Engineer: A phenylalanine on a β-strand, with a lysine and an isoleucine nearby, marks this site on the target, the ATP-dependent Clp protease adaptor protein ClpS from Leptospira.

The target sequence is MTEQNQPSIFEETKTHFDSVYSYFVILFNDSIHEFSYVEDCLMKLCFKTKKDAKKIAMEAHTNGKAVCFQGSMEECETVAENMTNANLTVILGL

The starting design, a 65-residue minibinder, is DSSFKLIAYLTPEQFEALKEYFKEKYGEKIKAEDNTLTFEGSIEDVIEVFRLLEEQLEKFKEANQ

Analyst: Every structure here is a computed model of the two proteins together, and every binding outcome is predicted from those models, not measured. Each design is made from, and compared with, the best so far, which we call the reference. At first that is the starting design, which has no reliable placement on the target.

Engineer: What does Lys61→Arg do in the binder's second helix?

Analyst: Predicted affinity stays about level. Both side chains are long and positively charged, and neither version finds a convincing position on ClpS. The reference stands.

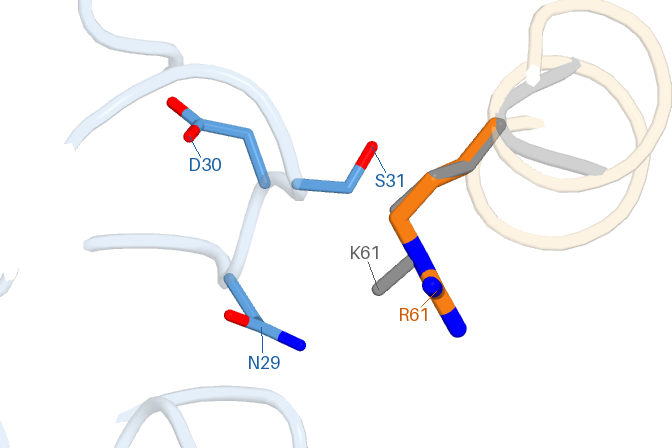
Lys61→Arg near target Asn29, Asp30 and Ser31, with the old binder laid onto the new pose, the old side chain gray, the new one orange and target residues blue. These views use one predicted model apiece and draw its polar contacts as dashes; some don't hold up in repeat predictions, and the text doesn't count them.

Engineer: And Phe4→Met/Tyr9→Ser, on the binder's first strand?

Analyst: That is a poorer predicted binder, so neither mutation is kept. Two aromatic rings go at once, and without a trustworthy arrangement before or after, contacts cannot say which matters.

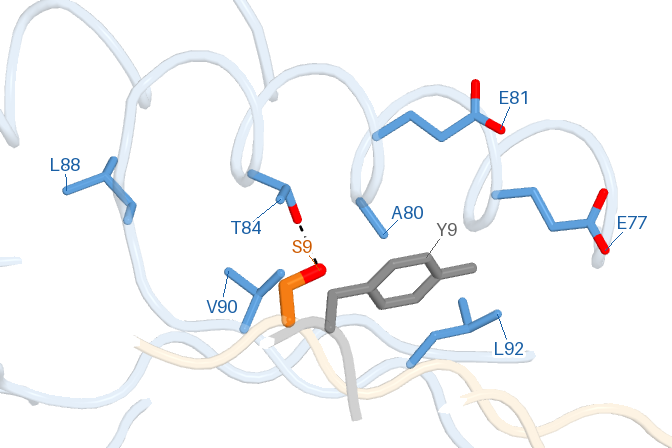
Tyr9→Ser among target residues including Ala80, Thr84, Val90 and Leu92.

Engineer: How about Phe4→Lys/Phe50→Met, which changes that strand and the second helix?

Analyst: There is little change in predicted affinity. Some contacts appear, with binder Lys4 resting against target Leu94 and binder Met50 grazing target Ile26, but the starting design remains the reference.

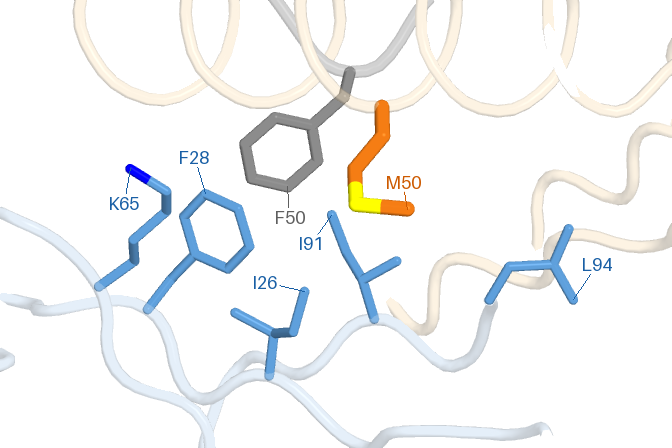
Phe50→Met with target Ile26, Phe28, Lys65, Ile91 and Leu94.

Engineer: What about Phe4→Ser alone?

Analyst: Predicted affinity rises, and this becomes the reference. The binder now has a defined position, yet its Ser4 only brushes target Lys14 and Leu94. The gain may owe more to a small polar residue replacing a bulky one than to anything serine touches. The longer methionine and lysine came with other mutations, so they are not clean comparisons.

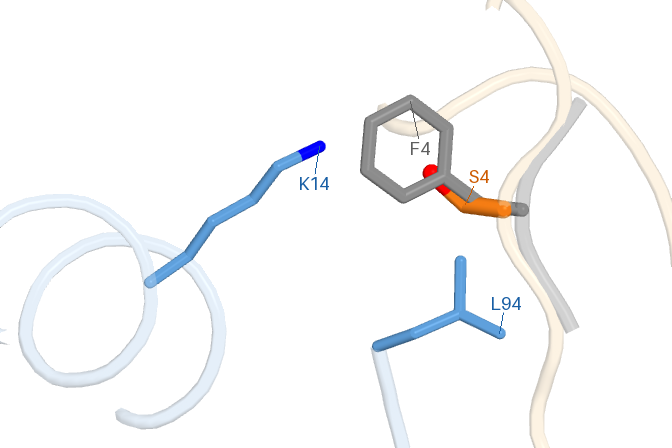
Phe4→Ser near target Lys14 and Leu94, with the old binder laid onto the new pose.

Engineer: With Ser4 in place, what follows from Leu57→Asn in the second helix?

Analyst: A far poorer predicted binder. In the reference, binder Leu57 lies against target Phe28, the phenylalanine you mention. Asparagine is similar in size but polar, probably a poor partner for that ring, and the binder's placement becomes uncertain. Leucine stays.

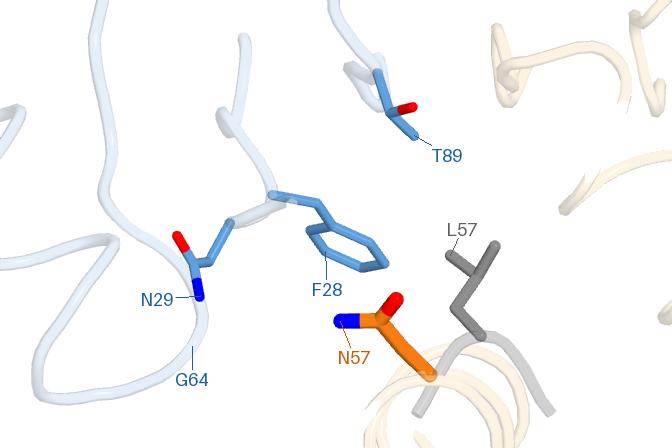
Leu57→Asn with target Phe28, Asn29, Gly64 and Thr89.

Engineer: And Leu57→Val?

Analyst: Predicted affinity falls steeply, and again the complex is ill defined. Valine is hydrophobic, so that property alone is not enough. Being shorter, it may fail to reach target Phe28, and its branching near the backbone generally suits helices less well. The reference is unchanged.

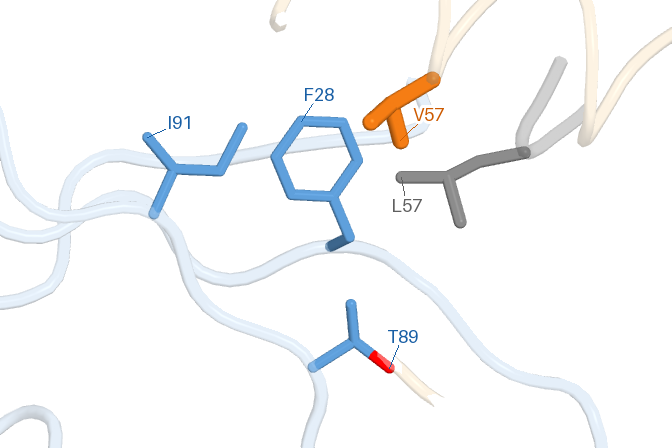
Leu57→Val with target Phe28, Thr89 and Ile91.

Engineer: How does Phe50→Leu fare, in the same helix?

Analyst: It makes a much poorer predicted binder and is dropped. Binder Phe50 nestles among target Ile9, Phe10, Ile26, Lys65 and Ile91, spanning a helix and the sheet. With leucine, no dependable binding mode remains, suggesting that this broad, mostly hydrophobic patch needs the larger ring. The earlier methionine design is a weak test, since its reference had no settled interface to lose.

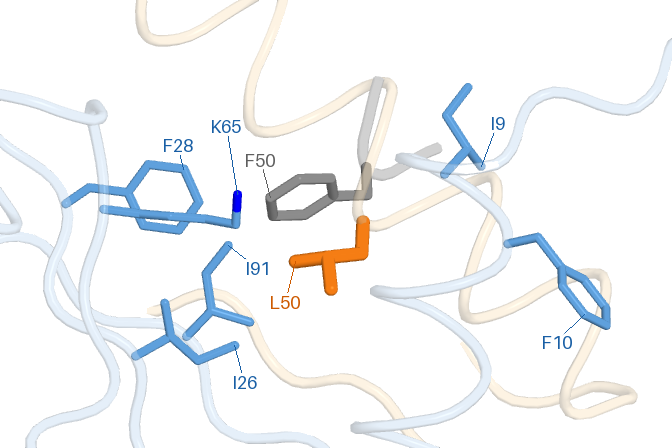
Phe50→Leu with target Ile9, Phe10, Ile26, Phe28, Lys65 and Ile91.

Engineer: One turn along the helix, what does Glu54→Asp give?

Analyst: A better predicted binder, and the new reference. Either acid sits against target Phe28 and forms a salt bridge with target Lys65, so the contacts alone do not explain the difference. Perhaps the shorter aspartate holds the same charge pair with less flexibility to give up.

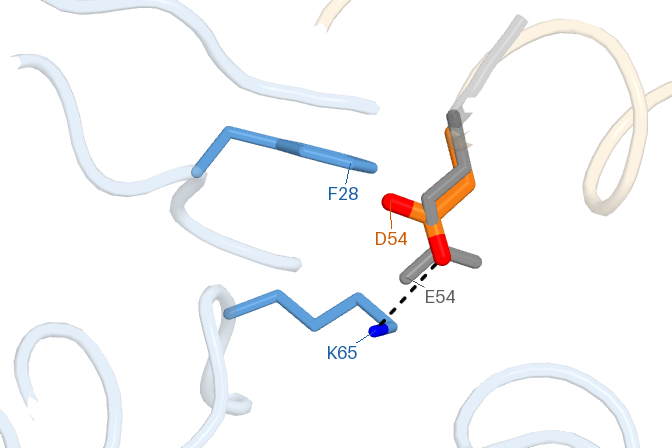
Glu54→Asp with target Phe28 and Lys65.

Engineer: What about Thr11→Gln, in the loop after the binder's first strand?

Analyst: Predicted affinity rises, and Gln11 is carried forward. Threonine only skims target Asn87 and Thr89. Glutamine lies against Asn87 and hydrogen-bonds to the target backbone at Thr84 and Leu88. Its extra length seems to bring an amide to groups that threonine cannot reach.

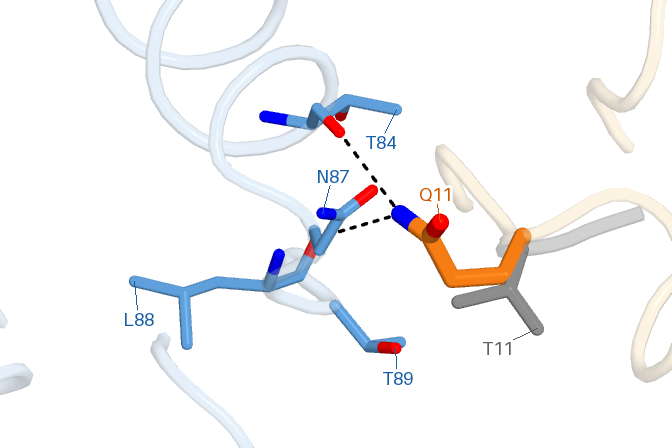
Thr11→Gln with target Thr84, Asn87, Leu88 and Thr89.

Engineer: How does Lys61→Arg behave on this reference?

Analyst: Here predicted affinity falls sharply, so lysine stays. Binder Lys61 touches Asp30 and Ser31 in a target loop, whereas arginine meets Asn29 and Asp30 and hydrogen-bonds to the backbone of target Gly64. Elsewhere, binder Lys5 picks up target Met73, and binder Gln14 loses target Thr89. Fitting the arginine may shift the whole binder. A mutation that looks neutral without a defined interface can be costly once there is one.

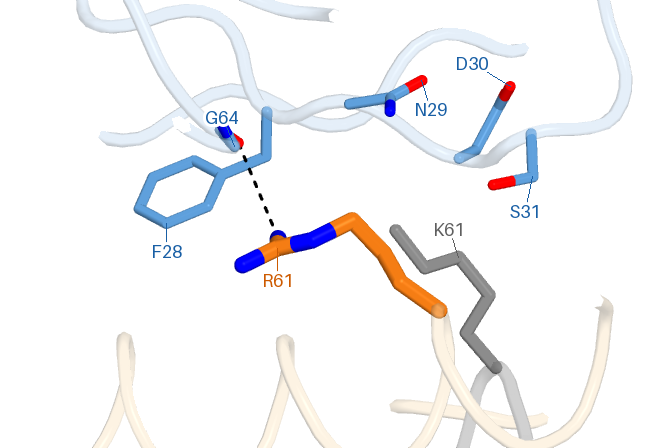
Lys61→Arg with target Phe28, Asn29, Asp30, Ser31 and Gly64.

Engineer: Back in the binder's loop, what does Gln11→Phe do?

Analyst: The design is a far poorer predicted binder and is set aside. A phenyl ring cannot make glutamine's hydrogen bonds to the backbone of target Thr84 and Leu88, which may be why the binder no longer docks convincingly.

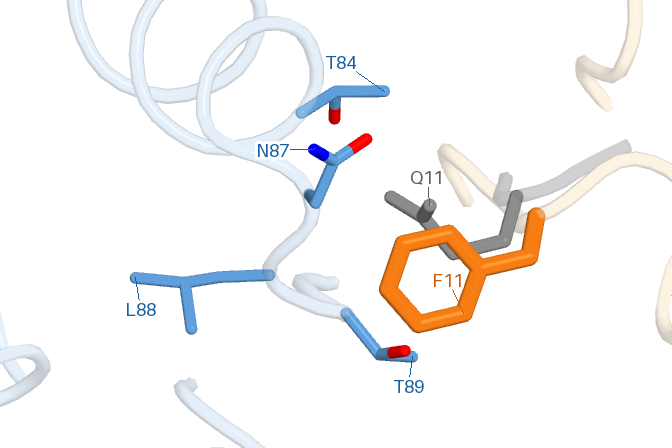
Gln11→Phe with target Thr84, Asn87, Leu88 and Thr89.

Engineer: And Lys5→Leu/Ala8→Tyr, both on the first strand?

Analyst: Predicted affinity falls a long way, and neither is kept. In the reference, binder Lys5 rests against target Leu94 and pairs with it backbone to backbone, while binder Ala8 lightly touches target Val90 and Ile91. The new design has no clear placement. Leucine could make the same backbone bond, so crowding by tyrosine is plausible, but the two effects cannot be separated.

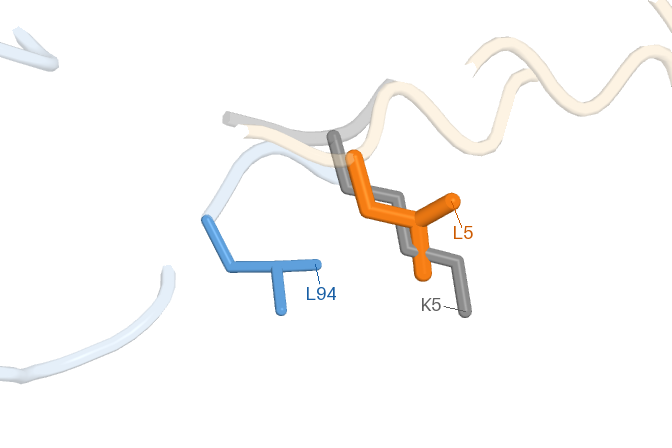
Lys5→Leu beside target Leu94, with the variant laid onto the earlier design's pose.

Engineer: What happens with Gln11→Asn?

Analyst: It is a much poorer predicted binder. The amide survives, one carbon shorter, but makes no lasting contact with the target, which supports the idea that reach matters. The strand contacts also change: binder Lys5 trades its packing against target Leu94 for Met73, and binder Ile7 leans on target Leu92. The reference keeps glutamine.

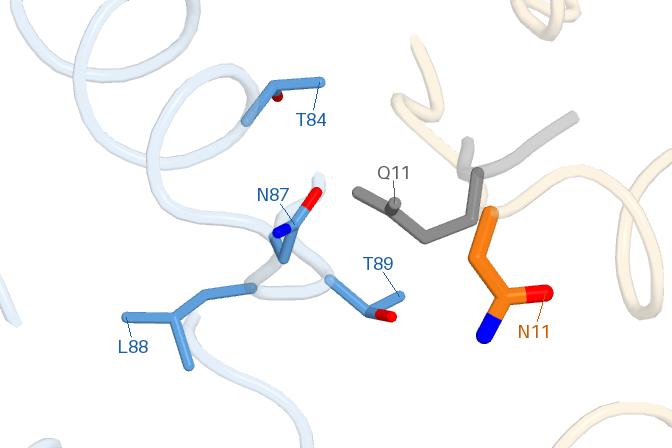
Gln11→Asn with target Thr84, Asn87, Leu88 and Thr89.

Engineer: In the second helix again, what about Leu57→Phe?

Analyst: Predicted affinity falls, and leucine is retained. The ring still meets target Phe28 and adds Thr89 and Ile91, but binder Gln14 loses its contact with Thr89. The added bulk may disturb neighboring interactions by more than it contributes.

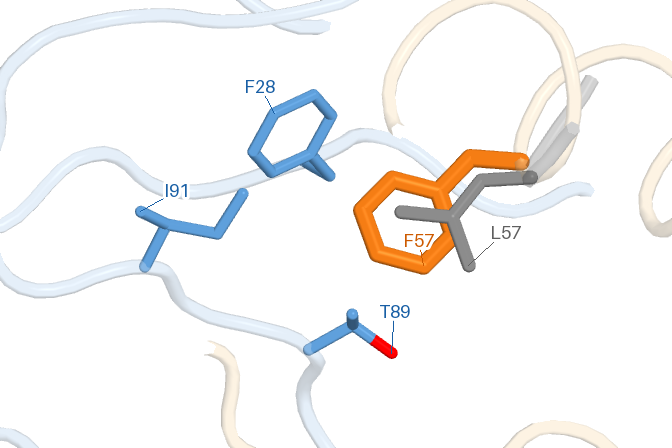
Leu57→Phe with target Phe28, Thr89 and Ile91.

Engineer: And Ile43→Leu/Leu53→Ile, in that same helix?

Analyst: The pair gives a better predicted binder, which becomes the reference. Binder residue 43 still lies against target Lys14, and binder residue 53 against target Ile91. Each mutation moves a branch without changing size, so a subtly better fit is possible, but the contacts show no cause and neither mutation can take the credit alone.

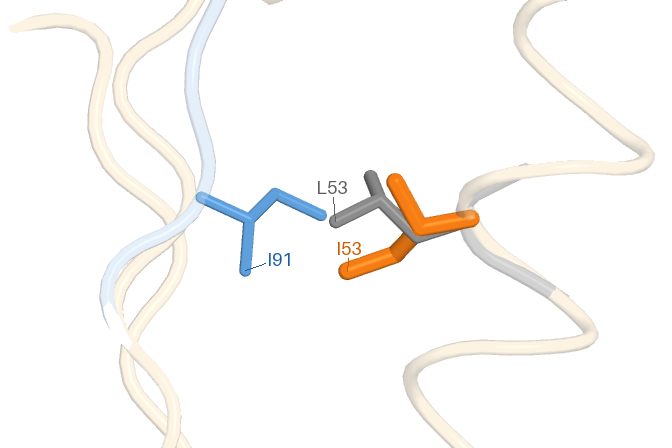
Leu53→Ile beside target Ile91.

Engineer: What does Leu6→His do on the first strand?

Analyst: Predicted affinity falls heavily, so the reference holds. Binder Leu6 sits against target Phe10 and Ile91, both hydrophobic. Histidine brings a rigid, polar ring that probably suits them badly, and the binder's position is no longer well defined.

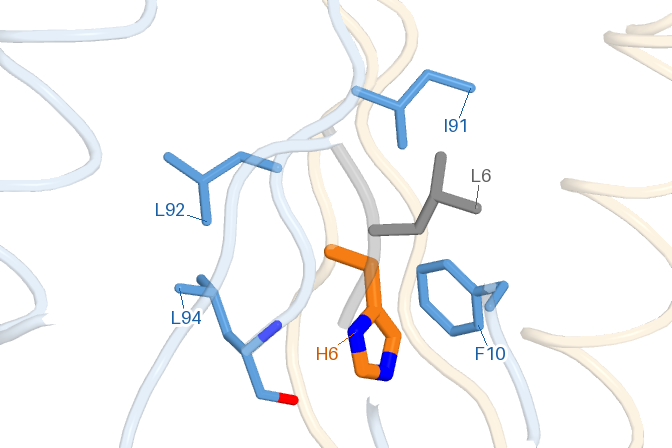
Leu6→His near target Phe10, Ile91, Leu92 and Leu94, with the variant laid onto the earlier design's pose.

Engineer: How about Leu57→Trp?

Analyst: That design is a far poorer predicted binder and is not kept. Tryptophan touches target Phe28 and Thr89 and hydrogen-bonds to the backbone of target Asn29. However, binder Gln11 loses its bond to target Thr84, and binder Gln14 parts from Thr89. Taken with asparagine, valine and phenylalanine, this suggests the position needs both leucine's hydrophobicity and its size.

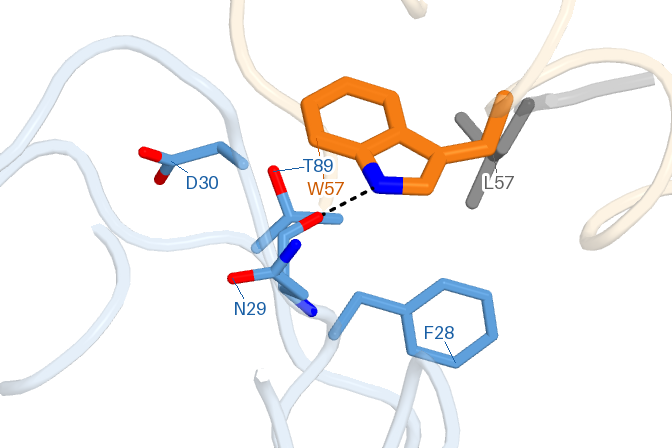
Leu57→Trp with target Phe28, Asn29, Asp30 and Thr89.

Engineer: And Leu6→Tyr?

Analyst: Predicted affinity falls by a wide margin, and leucine stays. The binder has no credible placement once tyrosine replaces the side chain facing target Phe10 and Ile91. As with histidine, a flat ring bearing a polar group seems ill suited to that space.

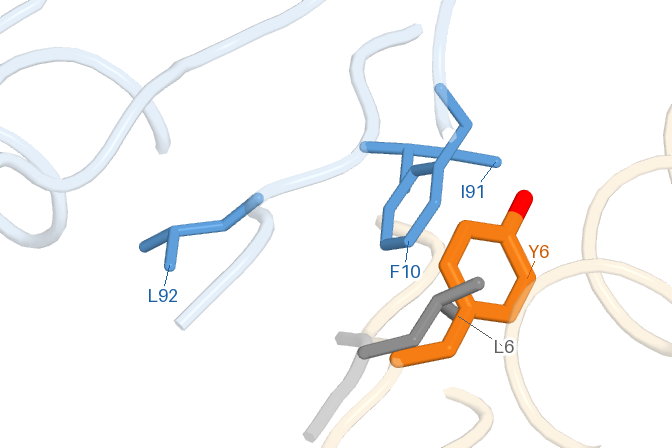
Leu6→Tyr near target Phe10, Ile91 and Leu92, with the variant laid onto the earlier design's pose.

Engineer: Which design is best overall?

Analyst: The one carrying Phe4→Ser/Thr11→Gln/Ile43→Leu/Leu53→Ile/Glu54→Asp. It is a far better predicted binder than the start, with a confidently modeled interface.

Its sequence is DSSSKLIAYLQPEQFEALKEYFKEKYGEKIKAEDNTLTFEGSLEDVIEVFRLIDEQLEKFKEANQ

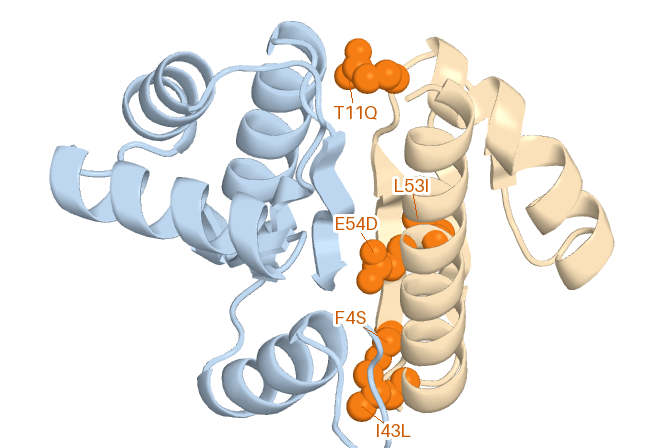
The whole final complex, with the target pale blue, the binder pale orange and the side chains that differ from the start as orange spheres.

Engineer: So what does this target want from a binder?

Analyst: The predictions favor a strand that extends the target's sheet, with a helix packed alongside. Binder Lys5, Ile7 and Tyr9 make backbone hydrogen bonds to target Leu94, Leu92 and Val90, respectively. On that strand, an aliphatic Leu6 meets target Phe10 and Ile91, a small Ala8 fits against Ile91, and Tyr9 reaches target Ala80 and Thr84. Serine is preferred to phenylalanine at binder position 4. Just beyond the strand, binder Gln11 supplies an amide long enough to reach the target backbone, and binder Gln14 hydrogen-bonds to target Thr89.

Along the helix, they favor an aromatic Phe50 in the broad hydrophobic patch, Leu57 against target Phe28, and a short acid, Asp54, paired with target Lys65. The binder's aliphatic Leu43, Val46, Ile47 and Ile53 line the rest, with its Lys61 beside target Asp30.

They disfavor polar rings at binder position 6, a shorter amide or a phenyl ring at 11, leucine at 50, polar, smaller or bulkier replacements at 57, and arginine at 61. New contacts alone are a poor guide: the larger side chains at 57 and 61 make some while others are lost elsewhere, and predicted affinity falls.